Mutating a nanobody against a 2Fe-2S cluster binding protein

The target was a 2Fe-2S iron-sulfur cluster binding domain-containing protein from a Gammaproteobacteria bacterium.

Target sequence: MAETIHHVTVLPSGESFACTAQQSVLAAAHEANILISYSCRSGQCGSCMGKLLLGEIQYPAGLPDAISTAQAEAGYVLFCSAFATSDLTIELIEPEFAQD

Starting nanobody, numbered sequentially along the chain: QVQLVESGGGLVQAGGSLRLSCAASGIISSIKSMGWYRQAPGKERELVAGIASRYDFTYYADSVKGRFTISRDNAKNTVYLQMNSLKPEDTAVYYCAAHTSLPERSIYWGQGTQVTVSS

This is the structural model for those sequences.
């Protein structure tokens, strides 16, 4: 059966795309030609990581290896493994963390 | 830590209005966004409206566009949800939430306030 379609907005660009309940956030972004970095697509590396600013996600296969419980609690998300459970607003992770 | 204090819920007739408030305190600089979620009995919690602190960006769910308005008073660290043209379908517990950069917890929730819209 067709499922709920969620809308995902990427900041700071403001680009948005549709994300179904049957696909990861990364897969939906790529279908919409919106670039999100990836390396393995399996949750074994951290290249598809970013921050969730609004909304909620779930990991149907459980927390991926590349993200620790501490990182998930701090608001980091692996978009290759995460599925939306609401409309989302996300921030892509910067190439390196702030020095502070 | 961040603490969120909600107010403004209640019982209202269909077509009426309510204004919800959410005052934030604690480590305010850690707050990335503030938003309102709602959950009706037997349903999943949904994002209704939100403001991202570092961006000039507001979000509204399609079901509330044109009826609800989110705003922020930076001097009081408070967000508001003005709810107009209320429908029975808007009946739910409304939760204020803040996404933060704090290492122990990314999301802080208020305790919820009941909004009931009668016909």
């Amino acid at each position: 059966m067709a499922e709920t379609i969620h809308h995902v907005t990427v900041l700071p660009s403001g680009e948005s795309f549709a994300c179904t309940a049957q696909q990861s956030v990364l897969a939906a972004a790529h279908e919409a030609n919106i670039l999100i970095s990836y390396s393995c697509r399996s949750g074994q590396c951290g290249s598809c990581m970013g921050k969730l600013l609004l909304g909620e996600i779930q990991y149907p296969a459980g927390l991926p290896d590349a993200i620790s419980t501490a990182q998930a609690e701090a608001g980091y998300v692996l978009f290759c493994s995460a599925f939306a459970t609401s409309d989302l607003t996300i921030e892509l992770i910067e190439p390196e963390f702030a020095q502070d | 830590q961040v603490q969120l204090v909600e107010s403004g819920g209640g019982l209202v007739q269909a077509g009426g209005s309510l204004r919800l408030s959410c005052a934030a305190s604690g480590i305010i600089s850690s707050i990335k966004s503030m938003g309102w979620y709602r959950q009706a009995p037997g349903k999943e919690r949904e994002l209704v409206a939100g403001i991202a602190s570092r961006y000039d960006f507001t979000y509204y769910a399609d079901s509330v566009k044109g009826r609800f308005t989110i705003s922020r008073d930076n001097a009081k660290n408070t967000v508001y949800l003005q709810m107009n043209s209320l429908k029975p379908e808007d009946t739910a517990v409304y939760y204020c939430a803040a996404h933060t950069s704090l290492p122990e917890r990314s999301i802080y929730w208020g305790q919820g306030t009941q909004v009931t819209v009668s016909s």

All structures, and all verdicts on whether a mutation strengthened, weakened or maintained binding, were computed rather than measured.

The first step, H99Y in the binder's CDR3, made the modelled interface deteriorate sharply. The histidine had hydrogen-bonded to the backbone of target L52 and rested against target L52 and L53. With tyrosine, the nanobody could not be placed reliably, so there were no new contacts to inspect. The larger ring may have fitted poorly so close to the target strand. The starting design remained the parent.

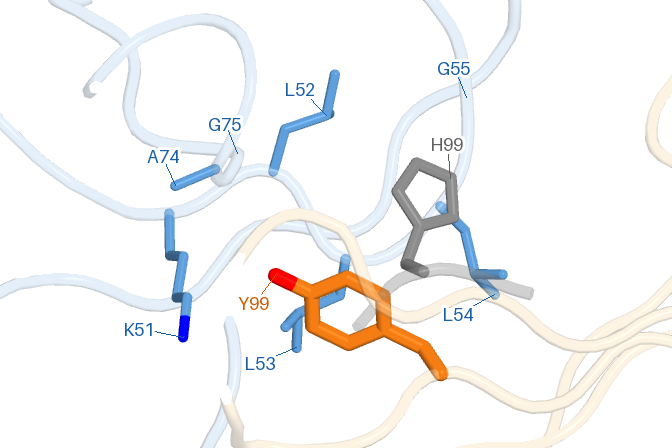
H99Y, with the old side chain in gray, the new one in orange and target residues, including L52, L53, L54 and G55, in blue. In every panel, a dashed line is a polar contact in that particular model; only those that persist from model to model count as bonds in the text.

I51D, in CDR2, was favored by the calculation and became the new parent. Both isoleucine and aspartate only grazed target L54, and the differences appeared elsewhere. Binder K32 gained a salt bridge to target E91, while also approaching the like-charged target K51, and binder H99 gained a hydrogen bond to the backbone of target L53. The benefit was therefore probably indirect, perhaps a shift in how the binding loops sat.

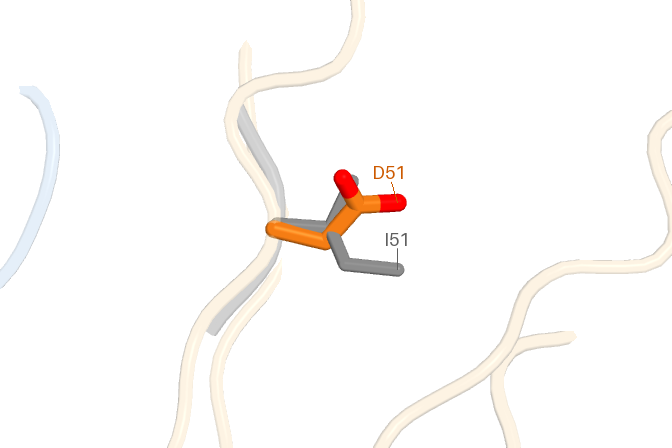
I51D, with no target residue near enough to be drawn.

Reversing a CDR1 charge with K32E left the modelled interface about as good as before. The lysine had lain against target L53 and paired with target E91. Glutamate paired with target K51 instead, while binder R54 took over the salt bridge to E91. With both charges on offer in this patch of the target, one arrangement apparently substituted for the other. The parent kept K32.

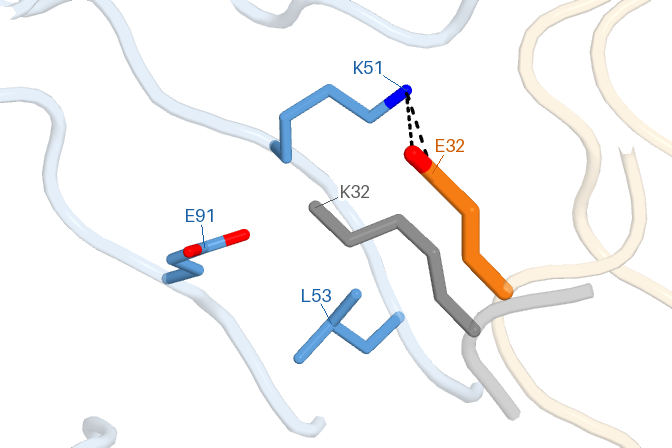
K32E beside target K51, L53 and E91.

The triple mutation S33H/F57Q/R105N was strongly disfavored and was dropped. In the parent, S33 in CDR1 hydrogen-bonded to the backbone of target L53, F57 in CDR2 covered target T9, L11 and T89, and R105 in CDR3 brushed target E73. The variant had no trustworthy binding geometry. Crowding at position 33 and loss of the aromatic surface at 57 were both plausible causes, but this step could not separate them.

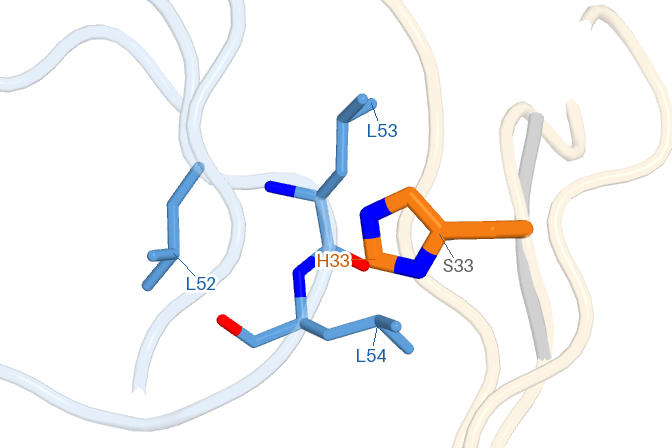
S33H, with the variant laid onto the parent's pose, near target L52, L53 and L54.

With S33R/Y55F/F57W, the modelled interface deteriorated greatly, and the parent stayed. Binder Y55 in CDR2 had nestled against target L11, P12, L53 and E91 and hydrogen-bonded to E91. Phenylalanine lacks the tyrosine hydroxyl, while arginine and tryptophan added bulk at positions already in contact with the target. No dependable complex emerged, and any of these changes could have contributed.

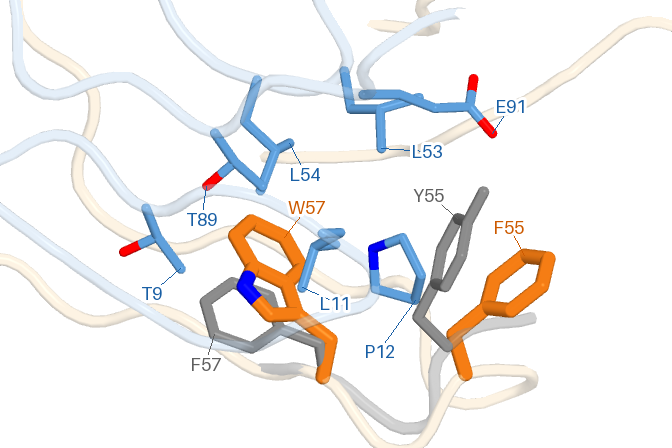
Y55F and F57W, superimposed on the parent's pose, among target T9, L11, P12, L53, T89 and E91.

The calculation was indifferent to S101E in CDR3. Neither the serine nor the glutamate held a persistent contact with the target, so the added negative charge seemed to find no lasting partner. The mutation was not carried forward.

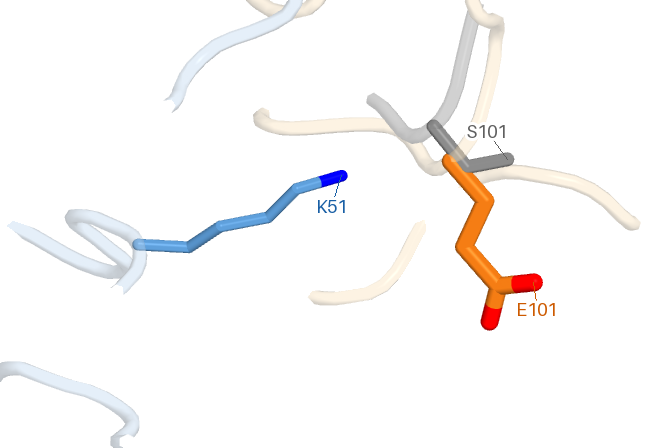
S101E and target K51.

G50I/H99L/E104R fared far worse than the parent in the calculation and was discarded. Binder G50 in CDR2 and E104 in CDR3 had only skimmed target L54 and E73, respectively, whereas H99 lay along target L52 to L54 and hydrogen-bonded to the L53 backbone. The variant found no convincing placement. A leucine side chain cannot make that bond, although added bulk at 50 or the charge reversal at 104 might also have mattered.

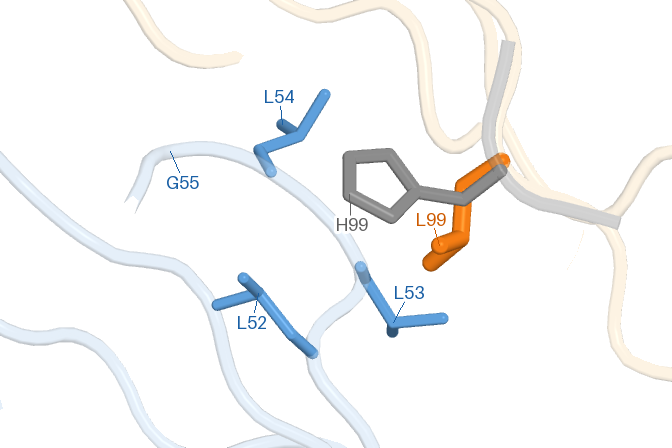
H99L, overlaid on the parent's pose, alongside target L52, L53, L54 and G55.

R105F was disfavored, so the parent retained its arginine. That side chain had made marginal contact with target E73, and phenylalanine kept no regular contact at all. Nearby, binder S106 lost its packing against target A74, and binder H99 lost its packing against target L54 while gaining a hydrogen bond to the L52 backbone. Removing a positive charge near an acidic residue may have altered how CDR3 lay on the target.

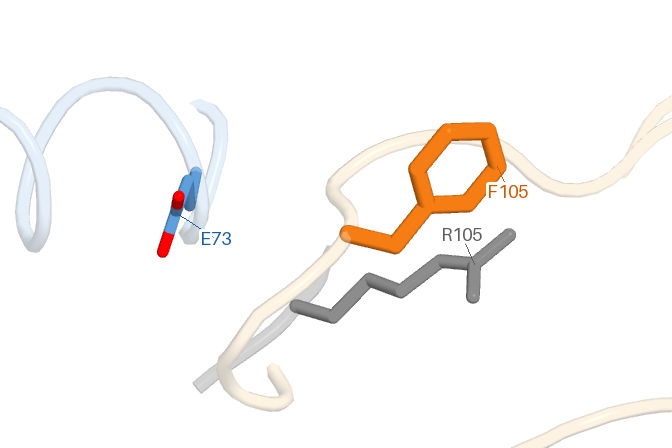
R105F near target E73.

Trimming a side chain with S33G made no appreciable difference to the predicted outcome, and it was not adopted. Serine's hydrogen bond to the backbone of target L53 and its packing on L53 and L54 gave way to faint contact. Meanwhile, binder H99 exchanged its bond to the backbone of target L53 for bonds to those of L52 and G55, and binder K32 no longer sat close to target K51. These adjustments may have offset the loss, leaving the serine dispensable.

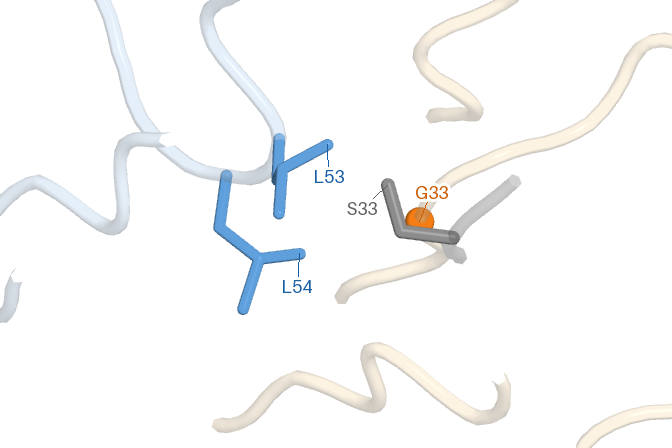
S33G next to target L53 and L54.

The calculation heavily disfavored G50T/F57Y/S101A, and the parent was unchanged. Binder S101 had lacked a stable contact, G50 had lightly touched target L54, and F57 had rested on target T9, L11 and T89. No reliable arrangement was found for the variant. Threonine may have needed more room than glycine left, or the new tyrosine hydroxyl may have suited that patch poorly, but none of the mutations was tested alone.

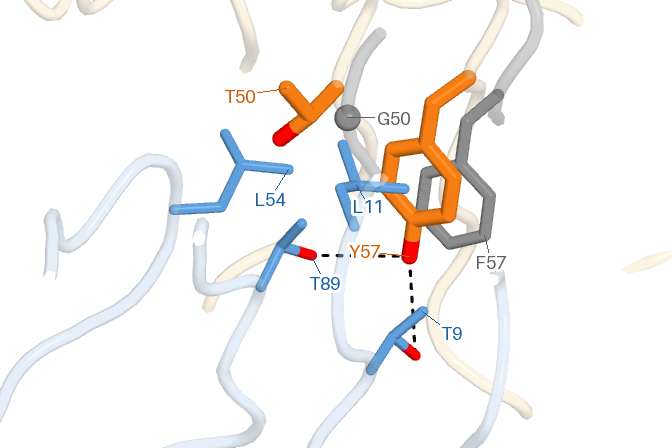
F57Y and G50T with target T9, L11, L54 and T89.

R105Y made the modelled interface deteriorate and was set aside. Tyrosine grazed target E73 much as arginine had, so the contacts did not explain the result. Taken with R105F, it suggested that a flexible, positive side chain suited this acidic neighborhood better than an aromatic ring.

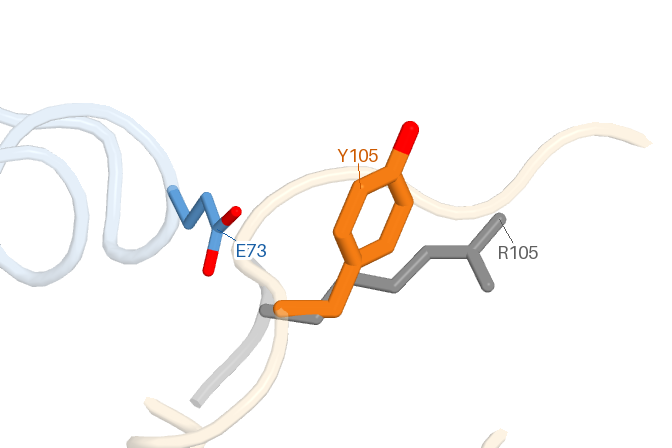
R105Y beside target E73.

G35F, in CDR1, was disfavored by a wide margin and was not kept. The glycine had been just within reach of target L54, and with phenylalanine the complex could not be modelled with confidence. Glycine has only a hydrogen for a side chain, so a large ring here probably took up space needed by the target or by neighboring binder residues.

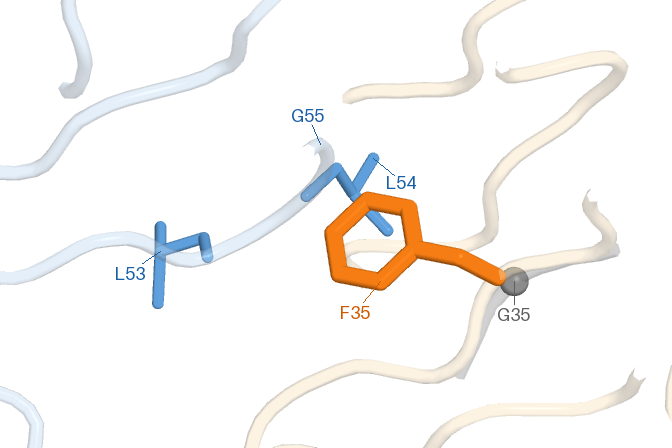
G35F, laid onto the parent's pose, facing target L53, L54 and G55.

A large deterioration of the modelled interface followed S33M/F57T/S106Y, leaving the parent in place. Binder S106 in CDR3 had hydrogen-bonded to the backbone of target E73 and G75 and sat against A74. Such a close approach plausibly left little room for tyrosine. However, the variant gave no credible complex and also altered the contacting residues S33 and F57, so the cause remained open.

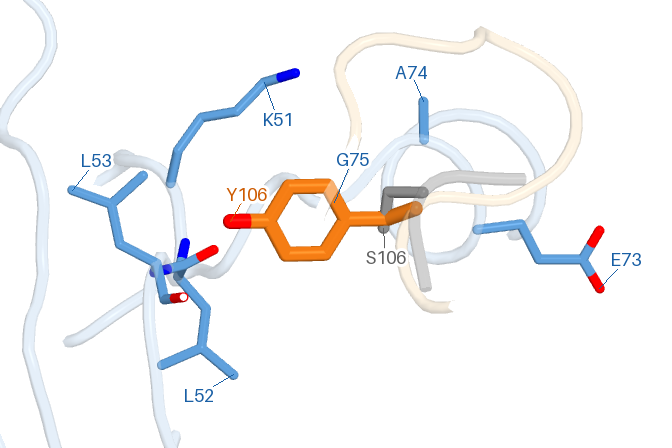
S106Y, placed on the parent's pose, near target E73, A74, G75 and K51 to L53.

The modelled interface improved with S101D, which joined I51D in the parent. Where serine had made no consistent contact, aspartate just reached target K51, and binder framework residue L47 gained packing against target G55. Attraction to the lysine may have helped, although no salt bridge appeared. Because glutamate had been neutral here, charge alone seemed insufficient; the shorter aspartate may have positioned that charge, or shaped the loop, more suitably.

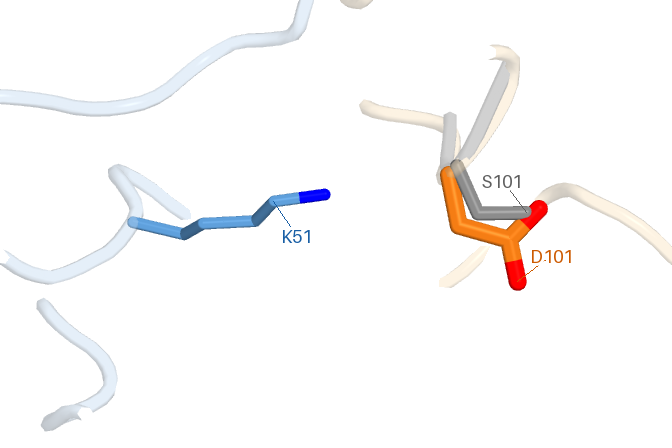
S101D and target K51.

M34F/E104Y/I107L was favored by the calculation, and all three mutations passed into the parent. Before and after, binder position 34 in CDR1 only brushed target L54, position 104 only brushed target E73, and position 107 in CDR3 had no lasting contact. Binder H99 did gain a hydrogen bond to the backbone of target L52. A subtle repacking of the loops was a reasonable inference, but no single mutation could be credited.

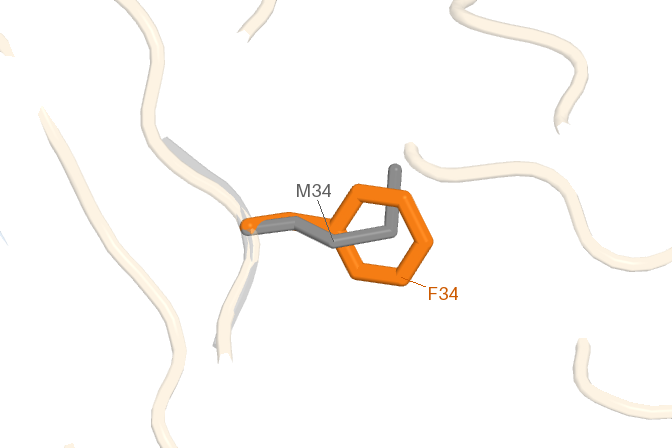
M34F, with no target residue close enough to appear.

H99Y, tried on this newer parent, was disfavored, though less severely than on the starting design. This time the tyrosine could be placed: it lay against target L52, L53 and L54 and hydrogen-bonded to the G55 backbone, replacing histidine's bond to the L52 backbone. Broader contact evidently did not guarantee a better interface. Histidine stayed, and both attempts suggested that its size and bonding geometry matched this strand better.

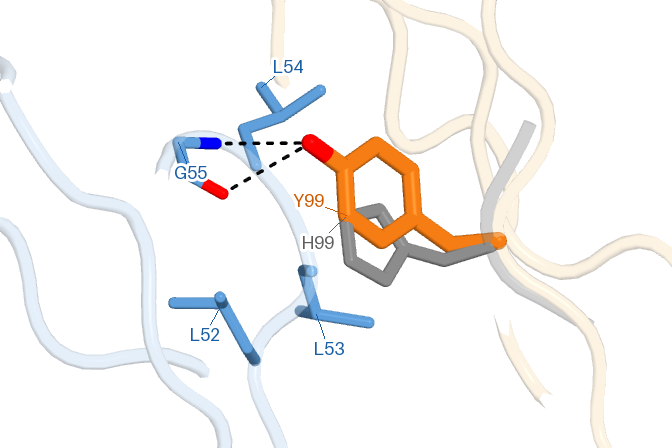
H99Y alongside target L52, L53, L54 and G55.

Under S106E the modelled interface deteriorated, and serine was retained. Glutamate preserved the backbone-to-backbone hydrogen bond with target E73 and leaned on target A74 and G75, but the hydrogen bond to the G75 backbone disappeared. A serine hydroxyl can donate a hydrogen bond whereas a carboxylate cannot, which may explain the loss. Extra negative charge near target E73 could also have hurt.

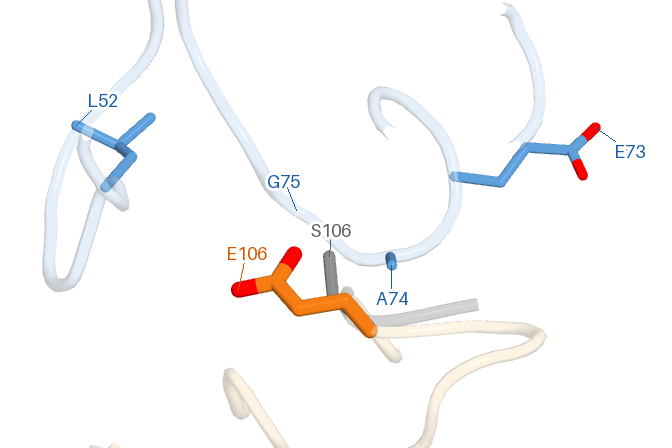
S106E with target L52, E73, A74 and G75.

R54K, in CDR2, came out about level with the parent in the calculation and was not taken up. Arginine had held no steady partner on the target, whereas lysine formed a salt bridge with target E91. That glutamate was already paired with binder K32 in the parent, so a further positive partner may have added little.

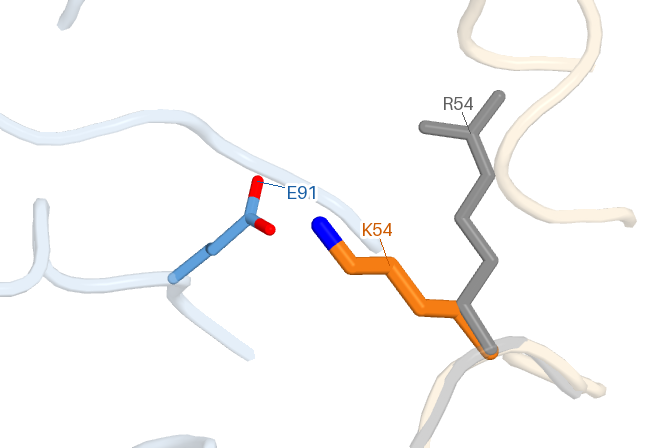
R54K near target E91.

The best design overall carried M34F/I51D/S101D/E104Y/I107L. The calculation strongly favored it over the starting nanobody, although its interface was predicted with only moderate confidence.

Final sequence: QVQLVESGGGLVQAGGSLRLSCAASGIISSIKSFGWYRQAPGKERELVAGDASRYDFTYYADSVKGRFTISRDNAKNTVYLQMNSLKPEDTAVYYCAAHTDLPYRSLYWGQGTQVTVSS

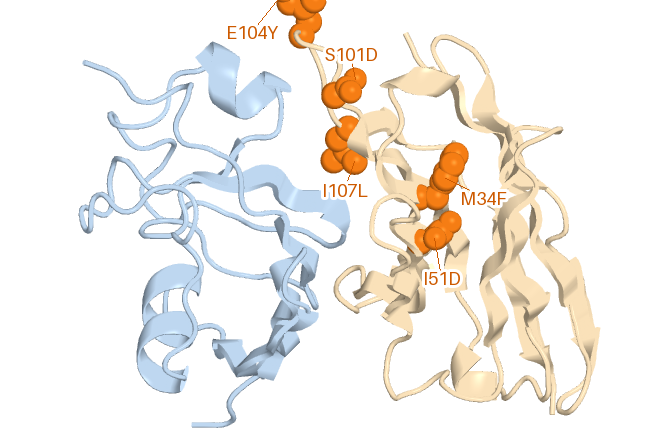
The whole final complex, with the target in pale blue, the binder in pale orange and the side chains that differ from the start as orange spheres.

The predictions favored a binder that gripped the target's L52 to G55 stretch through hydrogen bonds to its backbone, made by binder H99, S33 and Y37, with nonpolar packing from L47. Aromatic CDR2 residues covered the adjoining surface: Y55 on target L11, P12 and E91, F57 on target T9, L11 and T89, and Y59 on target D87. Binder S106 held the target's E73 to G75 backbone, binder K32 and R45 paired with target E91 and E56, and binder W109 rested against E56. The aromatic CDR2 and framework contacts were never mutated singly, so their importance was inferred mainly from the modelled structure.

Single mutations favored histidine over tyrosine at binder position 99, serine over glutamate at 106, arginine over aromatic rings at 105, and aspartate at 51 and 101. Position 32 accepted either charge, and position 33 accepted glycine as well as serine. The calculation argued against a bulky ring at 35, and every combination that enlarged 33 or 50 or replaced F57 fared badly, although individual blame was uncertain. Newly placed salt bridges at 32 and 54 brought no net gain. What the predictions rewarded was keeping the main contact residues while adjusting positions that scarcely touched the target.